Student: A tryptophan on a helix marks this site on the DUF2493 domain-containing protein from Trinickia symbiotica. The target sequence is: MVEDDLRSSIGSKHPLVVAGFSGLGYADPAHLDRQFREILNQKIKKHGRHNLIVVAGATDEGIGRVYDLAREEGIATRGIVSSEAQRWGTKISPSCQHVIYVKRPEDDWNVTSPEGDSYMVRAALGGSFLAFGGGEVAVTEATEALNKGIRTELFPEFEPDPKKVEARRAKEKAKALEKGTDYKDFNATPLRDFVQQRSRGRLKSTPAVDWLTGC

The starting nanobody is: QVQLVESGGGLVQAGGSLRLSCAASGRTDSLSAIGWFRQAQGKEREFVATIVLVNGNTYYTNSVKGRFTISRDDATNTVYLQMNSLKPEDTAIYYCAALDKDSYPGGKTDESMDYWGQGTQVTVSS

What surrounds that tryptophan?

Tutor: Numbering each chain sequentially, it is target W88, surrounded by binder A33, F37, F47, T50, L99 and M113. The binder's CDR3 also reaches target W109 and K171. All structures and binding effects here are a model's predictions, not measurements.

Student: Binder A33 lies against target W88, and T50 against R87 and W88. In CDR3, G107 grazes target W109 and T109 meets target D107. Does A33L + T50W + G107Y + T109F favour binding?

Tutor: It is predicted to disfavour it strongly, and no reliable pose emerges. Every replacement is bulkier, so crowding is plausible, though no single change can be blamed.

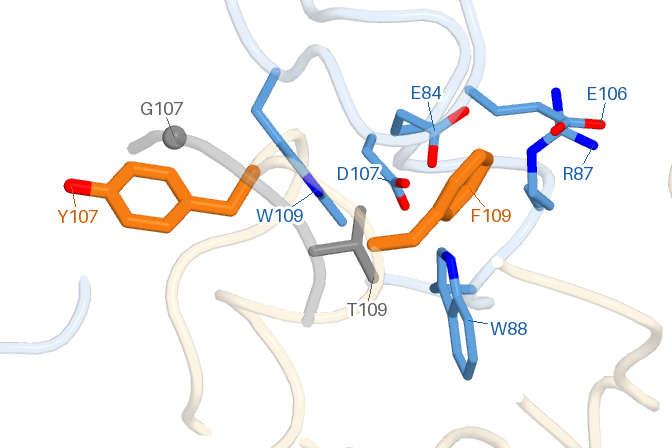
T109F and G107Y overlaid on the earlier pose near target W88, D107 and W109, with old side chains gray, new ones orange and target residues blue. Dashes in these pictures mark polar contacts in a single prediction; the text goes by what most predictions agree on, which may be fewer bonds.

Student: In CDR3, Y104 contacts target T59 and V81 and hydrogen-bonds to the backbone of target S82 and W109, while E111 pairs with target K179. What does Y104F + E111D do to the complex?

Tutor: It strengthens it greatly in the prediction, giving a new incumbent. F104 sits against target S22, T59, V81 and T90, and D111 only brushes target K175. Losing the hydroxyl may let the ring settle better, but the two changes aren't separated.

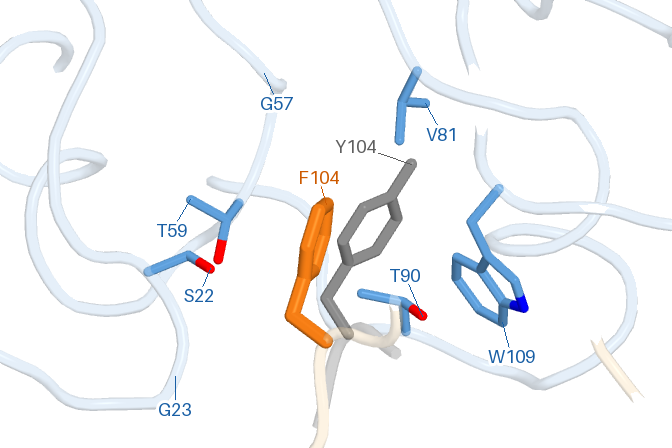
Y104F among target S22, T59, V81 and T90.

Student: CDR3's G106 grazes target W109. Does G106S compromise binding?

Tutor: No, it's a predicted improvement and is carried forward. S106 only skims target W109, N110 and V137, while binder T109 gains contact with target D107. Serine may steady a loop that glycine leaves flexible.

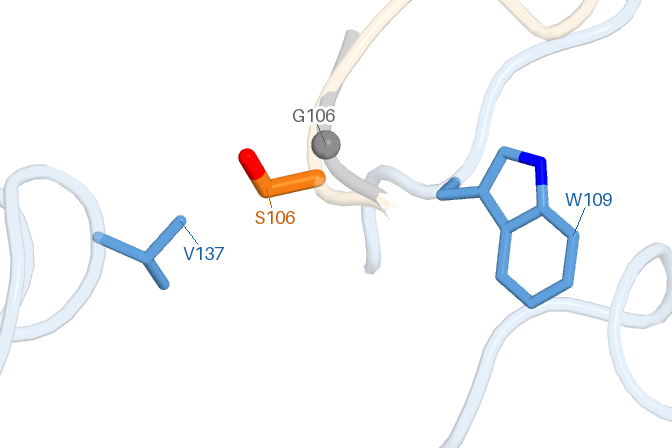
G106S beside target W109 and V137.

Student: V54, in CDR2, has no lasting target contact. If I introduce V54S, does binding go down?

Tutor: No, predicted binding holds about steady, and the incumbent stays. Serine makes no lasting contact either, which probably explains the indifference.

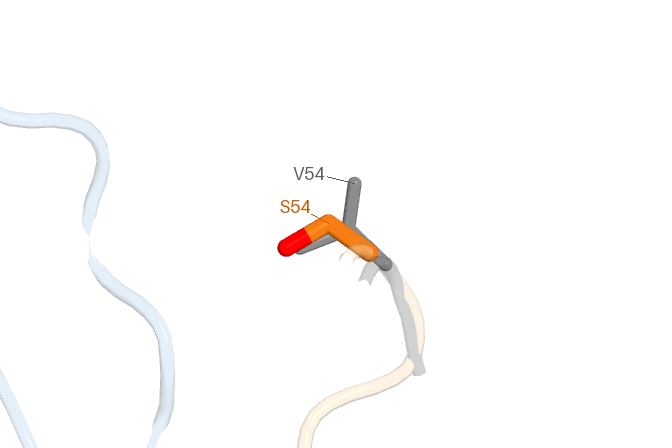
V54S, with no target residue close enough to draw.

Student: CDR2's Y59 rests on target Q86 and R87. Binder T109 now touches target W88 and hydrogen-bonds to target E84, D107 and W109. Up, down or flat after Y59Q + T109D?

Tutor: Far down, by prediction. The pose shifts, Q59 meets target R87 and E106, D109 hardly reaches target D107, and binder S32 and F37 lose their contacts with W88. Aspartate may be repelled by the target's acidic E84 and D107, though losing the tyrosine could also matter.

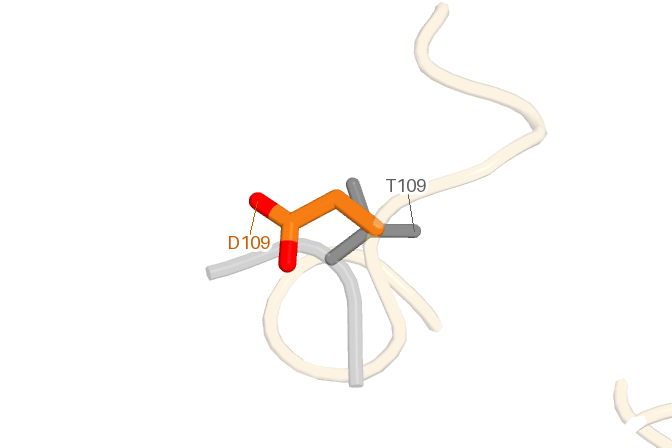
T109D, with the old binder overlaid on the new pose and no target residue close enough to draw.

Student: In CDR3, D100 pairs with target K171, P105 rests on target W109, S112 grazes it, and T109 has those hydrogen bonds. Does D100E + P105F + T109P + S112A favour binding?

Tutor: The model disfavours it. E100 keeps the salt bridge, F105 still meets target W109 and A112 still grazes it, but P109 has no stable contact. Proline lacks both threonine's hydroxyl and its backbone NH, a possible cause of the loss.

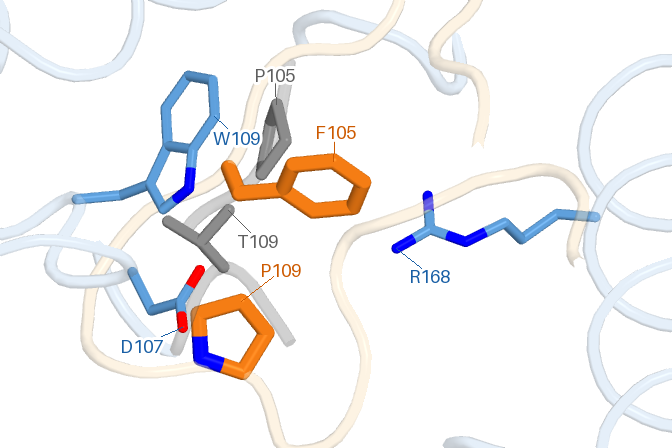
T109P and P105F near target D107, W109 and R168, with the old binder overlaid on the new pose.

Student: Besides P105 and S112 at target W109, CDR3's D102 brushes target G23 and Y115 brushes target K171. What does D102N + P105E + S112D + Y115H do to the complex?

Tutor: It is expected to weaken it severely, leaving no trustworthy pose. New carboxylates may suit the tryptophan's greasy ring poorly, but there are no contacts to confirm that.

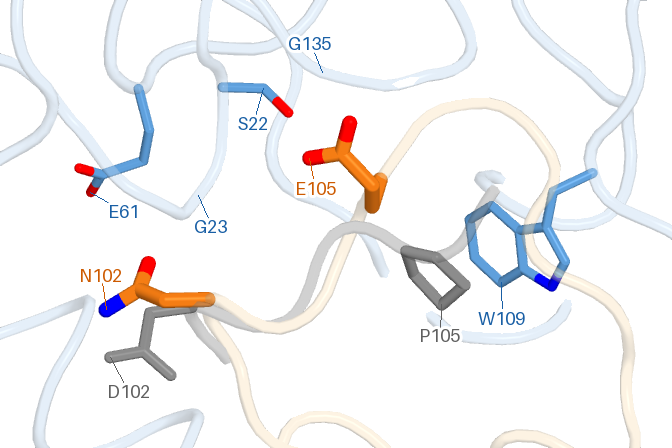
P105E and D102N overlaid on the earlier pose near target G23, E61 and W109.

Student: CDR1's I34 just reaches target W88, and P105 lies on target W109. Does I34M + P105R compromise binding?

Tutor: Yes, heavily, in the prediction. The pose moves, neither new residue holds a contact, and binder T109 loses its hydrogen bond to target W109. Proline may help shape CDR3, though it is never changed alone.

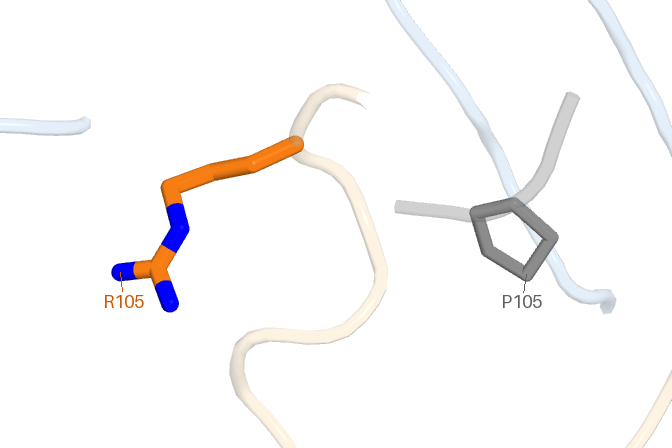
P105R, with the old binder overlaid on the new pose and no target residue close enough to draw.

Student: In CDR3, D100 pairs with target K171, T109 bonds to target E84, D107 and W109, D110 has no regular partner, and M113 touches target W88 and K175. With D100E + T109V + D110E + M113L, does binding go down?

Tutor: No, predicted binding goes up, and this becomes the incumbent. E100 keeps the salt bridge, E110 remains free, L113 lies on target W88, and V109 nestles against target E84, W88, D108 and W109. Binder T50 and D102 gain hydrogen bonds to target R87 and K171 respectively. Valine offers threonine's shape with a greasier surface, which may suit the tryptophans, but the credit belongs to the set.

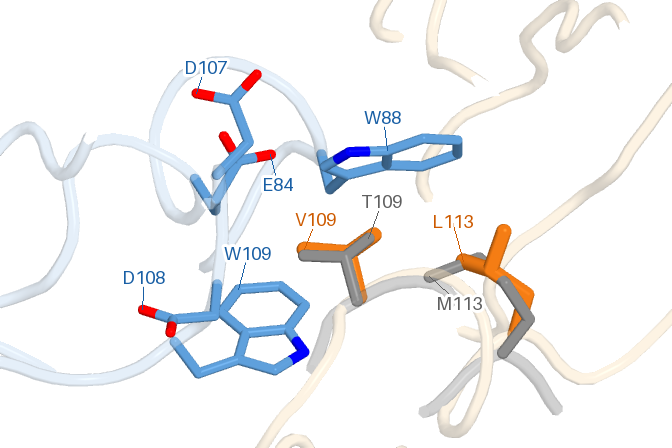
T109V and M113L near target E84, W88, D108 and W109.

Student: CDR2's T50 now bonds to the backbone of target R87 and touches W88. Up, down or flat after T50I?

Tutor: Sharply down, the model says. I50 still touches W88, but the hydrogen bond is gone, and binder D102 and F104 lose target K171. The position seems to need a small side chain with a hydroxyl.

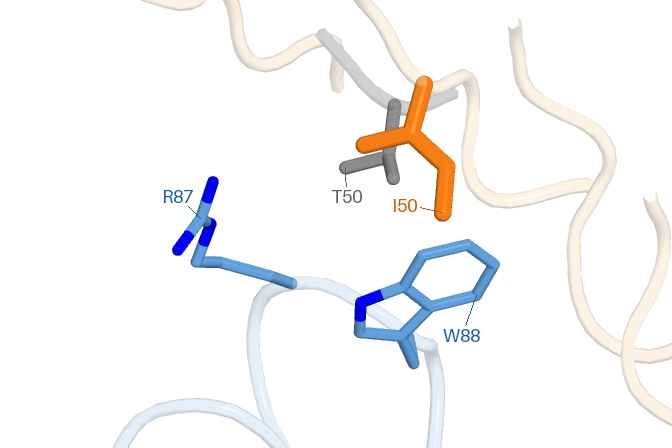
T50I beside target R87 and W88.

Student: Take that same T50, along with V109, which lies against both target tryptophans. Does T50E + V109I favour binding?

Tutor: It is strongly disfavoured in the prediction, with no dependable pose. Glutamate would put a charge against target W88 and cannot normally donate threonine's hydrogen bond. Isoleucine's share is unknown.

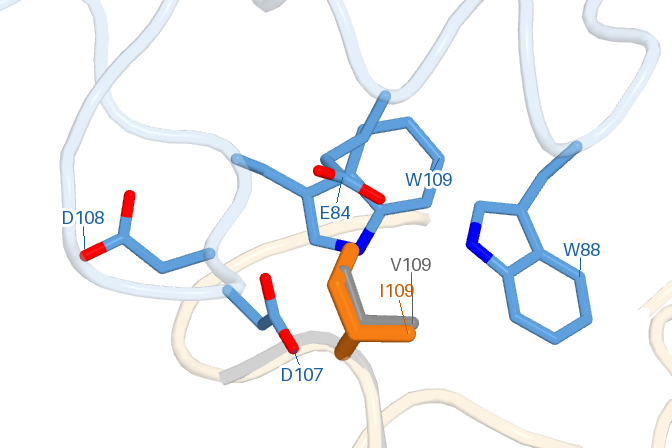
V109I near target E84, W88 and W109.

Student: Y59 rests on target Q86 and R87, and CDR3's L99 touches target W88 and W109. What does Y59Q + L99W do to the complex?

Tutor: It weakens the modelled complex greatly. Q59 keeps only R87. W99 still touches both tryptophans, but binder F104 loses target L24 and R168, perhaps because the larger ring displaces CDR3. Y59Q has now appeared in two large losses, though never alone.

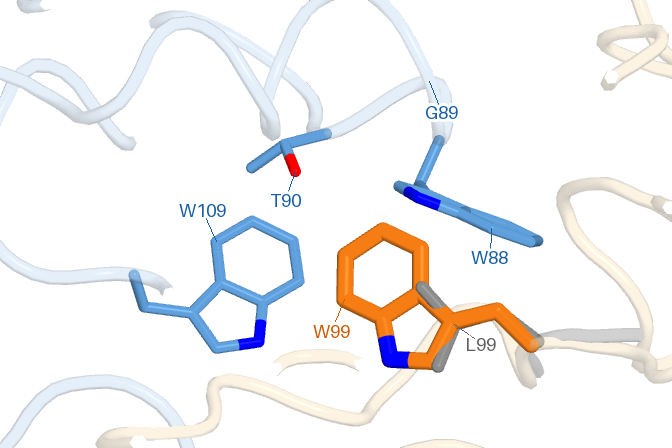
L99W near target W88, G89, T90 and W109.

Student: V109 contacts target E84, W88, D108 and W109. Does V109Y compromise binding?

Tutor: Yes, it is predicted to. Y109 hydrogen-bonds to target E84 and the backbone of D107 but leaves both tryptophans. The ring is probably too large for valine's niche, and the new bonds don't appear to compensate.

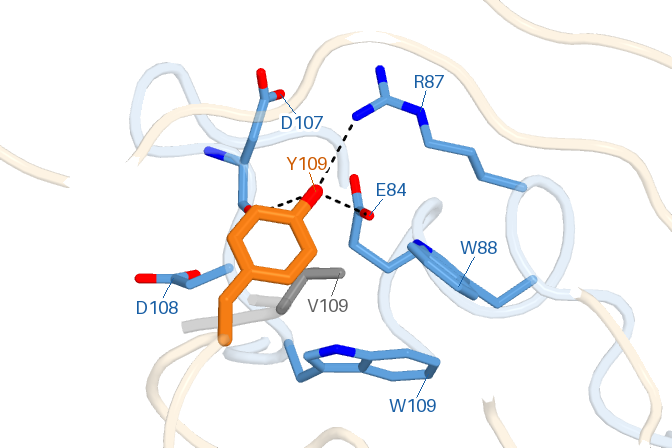
V109Y near target E84, W88, D107 and W109.

Student: Binder A33 touches target W88, L99 touches both tryptophans, and S106 skims target W109. D102 sits near target E61 and bonds through its backbone to target K171. With A33S + L99I + D102P + S106F, does binding go down?

Tutor: Yes, predicted binding drops steeply, and the pose is uncertain. Proline removes a charge repulsion with E61 but may distort CDR3, while the packing around both tryptophans could also suffer. The cause remains unresolved.

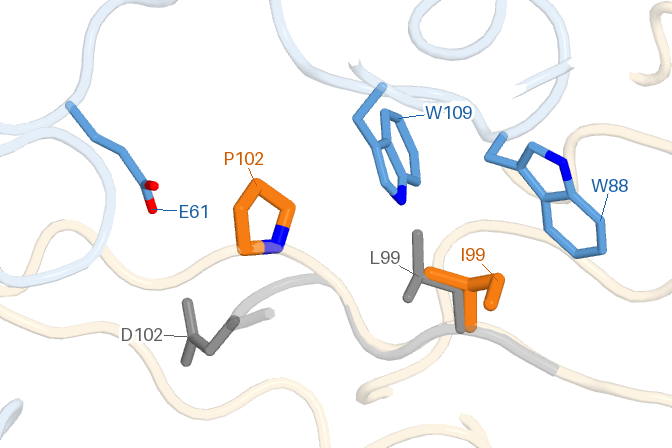
D102P and L99I overlaid on the earlier pose near target E61, W88 and W109.

Student: CDR1's S32 bonds to the backbone of target W88 and G89, and V109 occupies its niche by the tryptophans. Up, down or flat after S32H + V109M?

Tutor: Down, as computed. H32 keeps those bonds and M109 still reaches both tryptophans, but binder L99 and S112 lose target W109. The longer methionine may nudge the loop, though histidine could contribute.

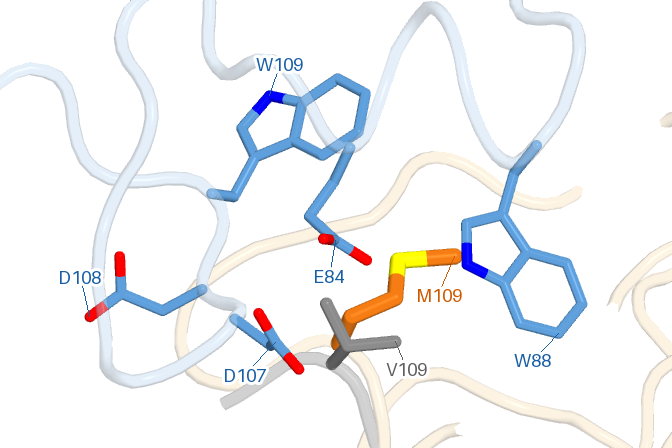
V109M near target E84, W88 and W109.

Student: Which design is best overall?

Tutor: The incumbent, which carries D100E + Y104F + G106S + T109V + D110E + E111D + M113L and is predicted to bind far better than the start, with a confident interface. Its sequence is: QVQLVESGGGLVQAGGSLRLSCAASGRTDSLSAIGWFRQAQGKEREFVATIVLVNGNTYYTNSVKGRFTISRDDATNTVYLQMNSLKPEDTAIYYCAALEKDSFPSGKVEDSLDYWGQGTQVTVSS

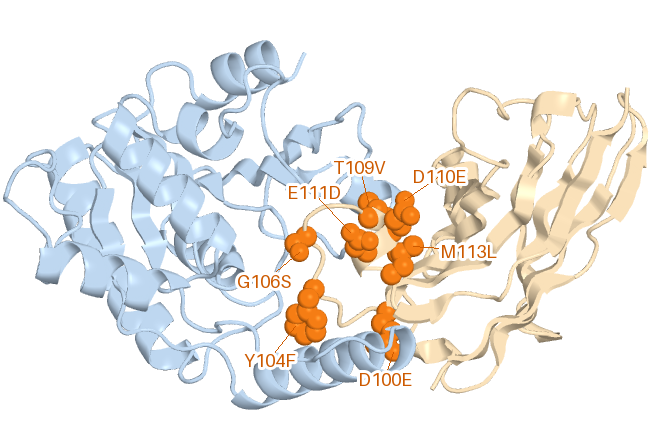
The final complex, with the target pale blue, the binder pale orange and side chains that differ from the start as orange spheres.

Student: So what does this target want?

Tutor: The predictions favour a close, mostly hydrophobic fit around target W88, from binder A33, F37, F47, L99, V109 and L113, with L99, P105 and V109 also meeting target W109. Binder S32 and T50 supply hydrogen bonds to the target backbone, and Y59 covers target Q86 and R87. Binder F104 lies against target G23, L24, R168 and K171, while acidic E100 and D114 pair with that lysine. Serine is preferred to glycine at binder 106, and 54 tolerates serine.

The clearest things to avoid are losing threonine at binder 50 and putting a large ring at 109. Charge or proline at 109, and replacements of Y59, L99 or P105, also look unfavourable, though that evidence comes only from combined changes.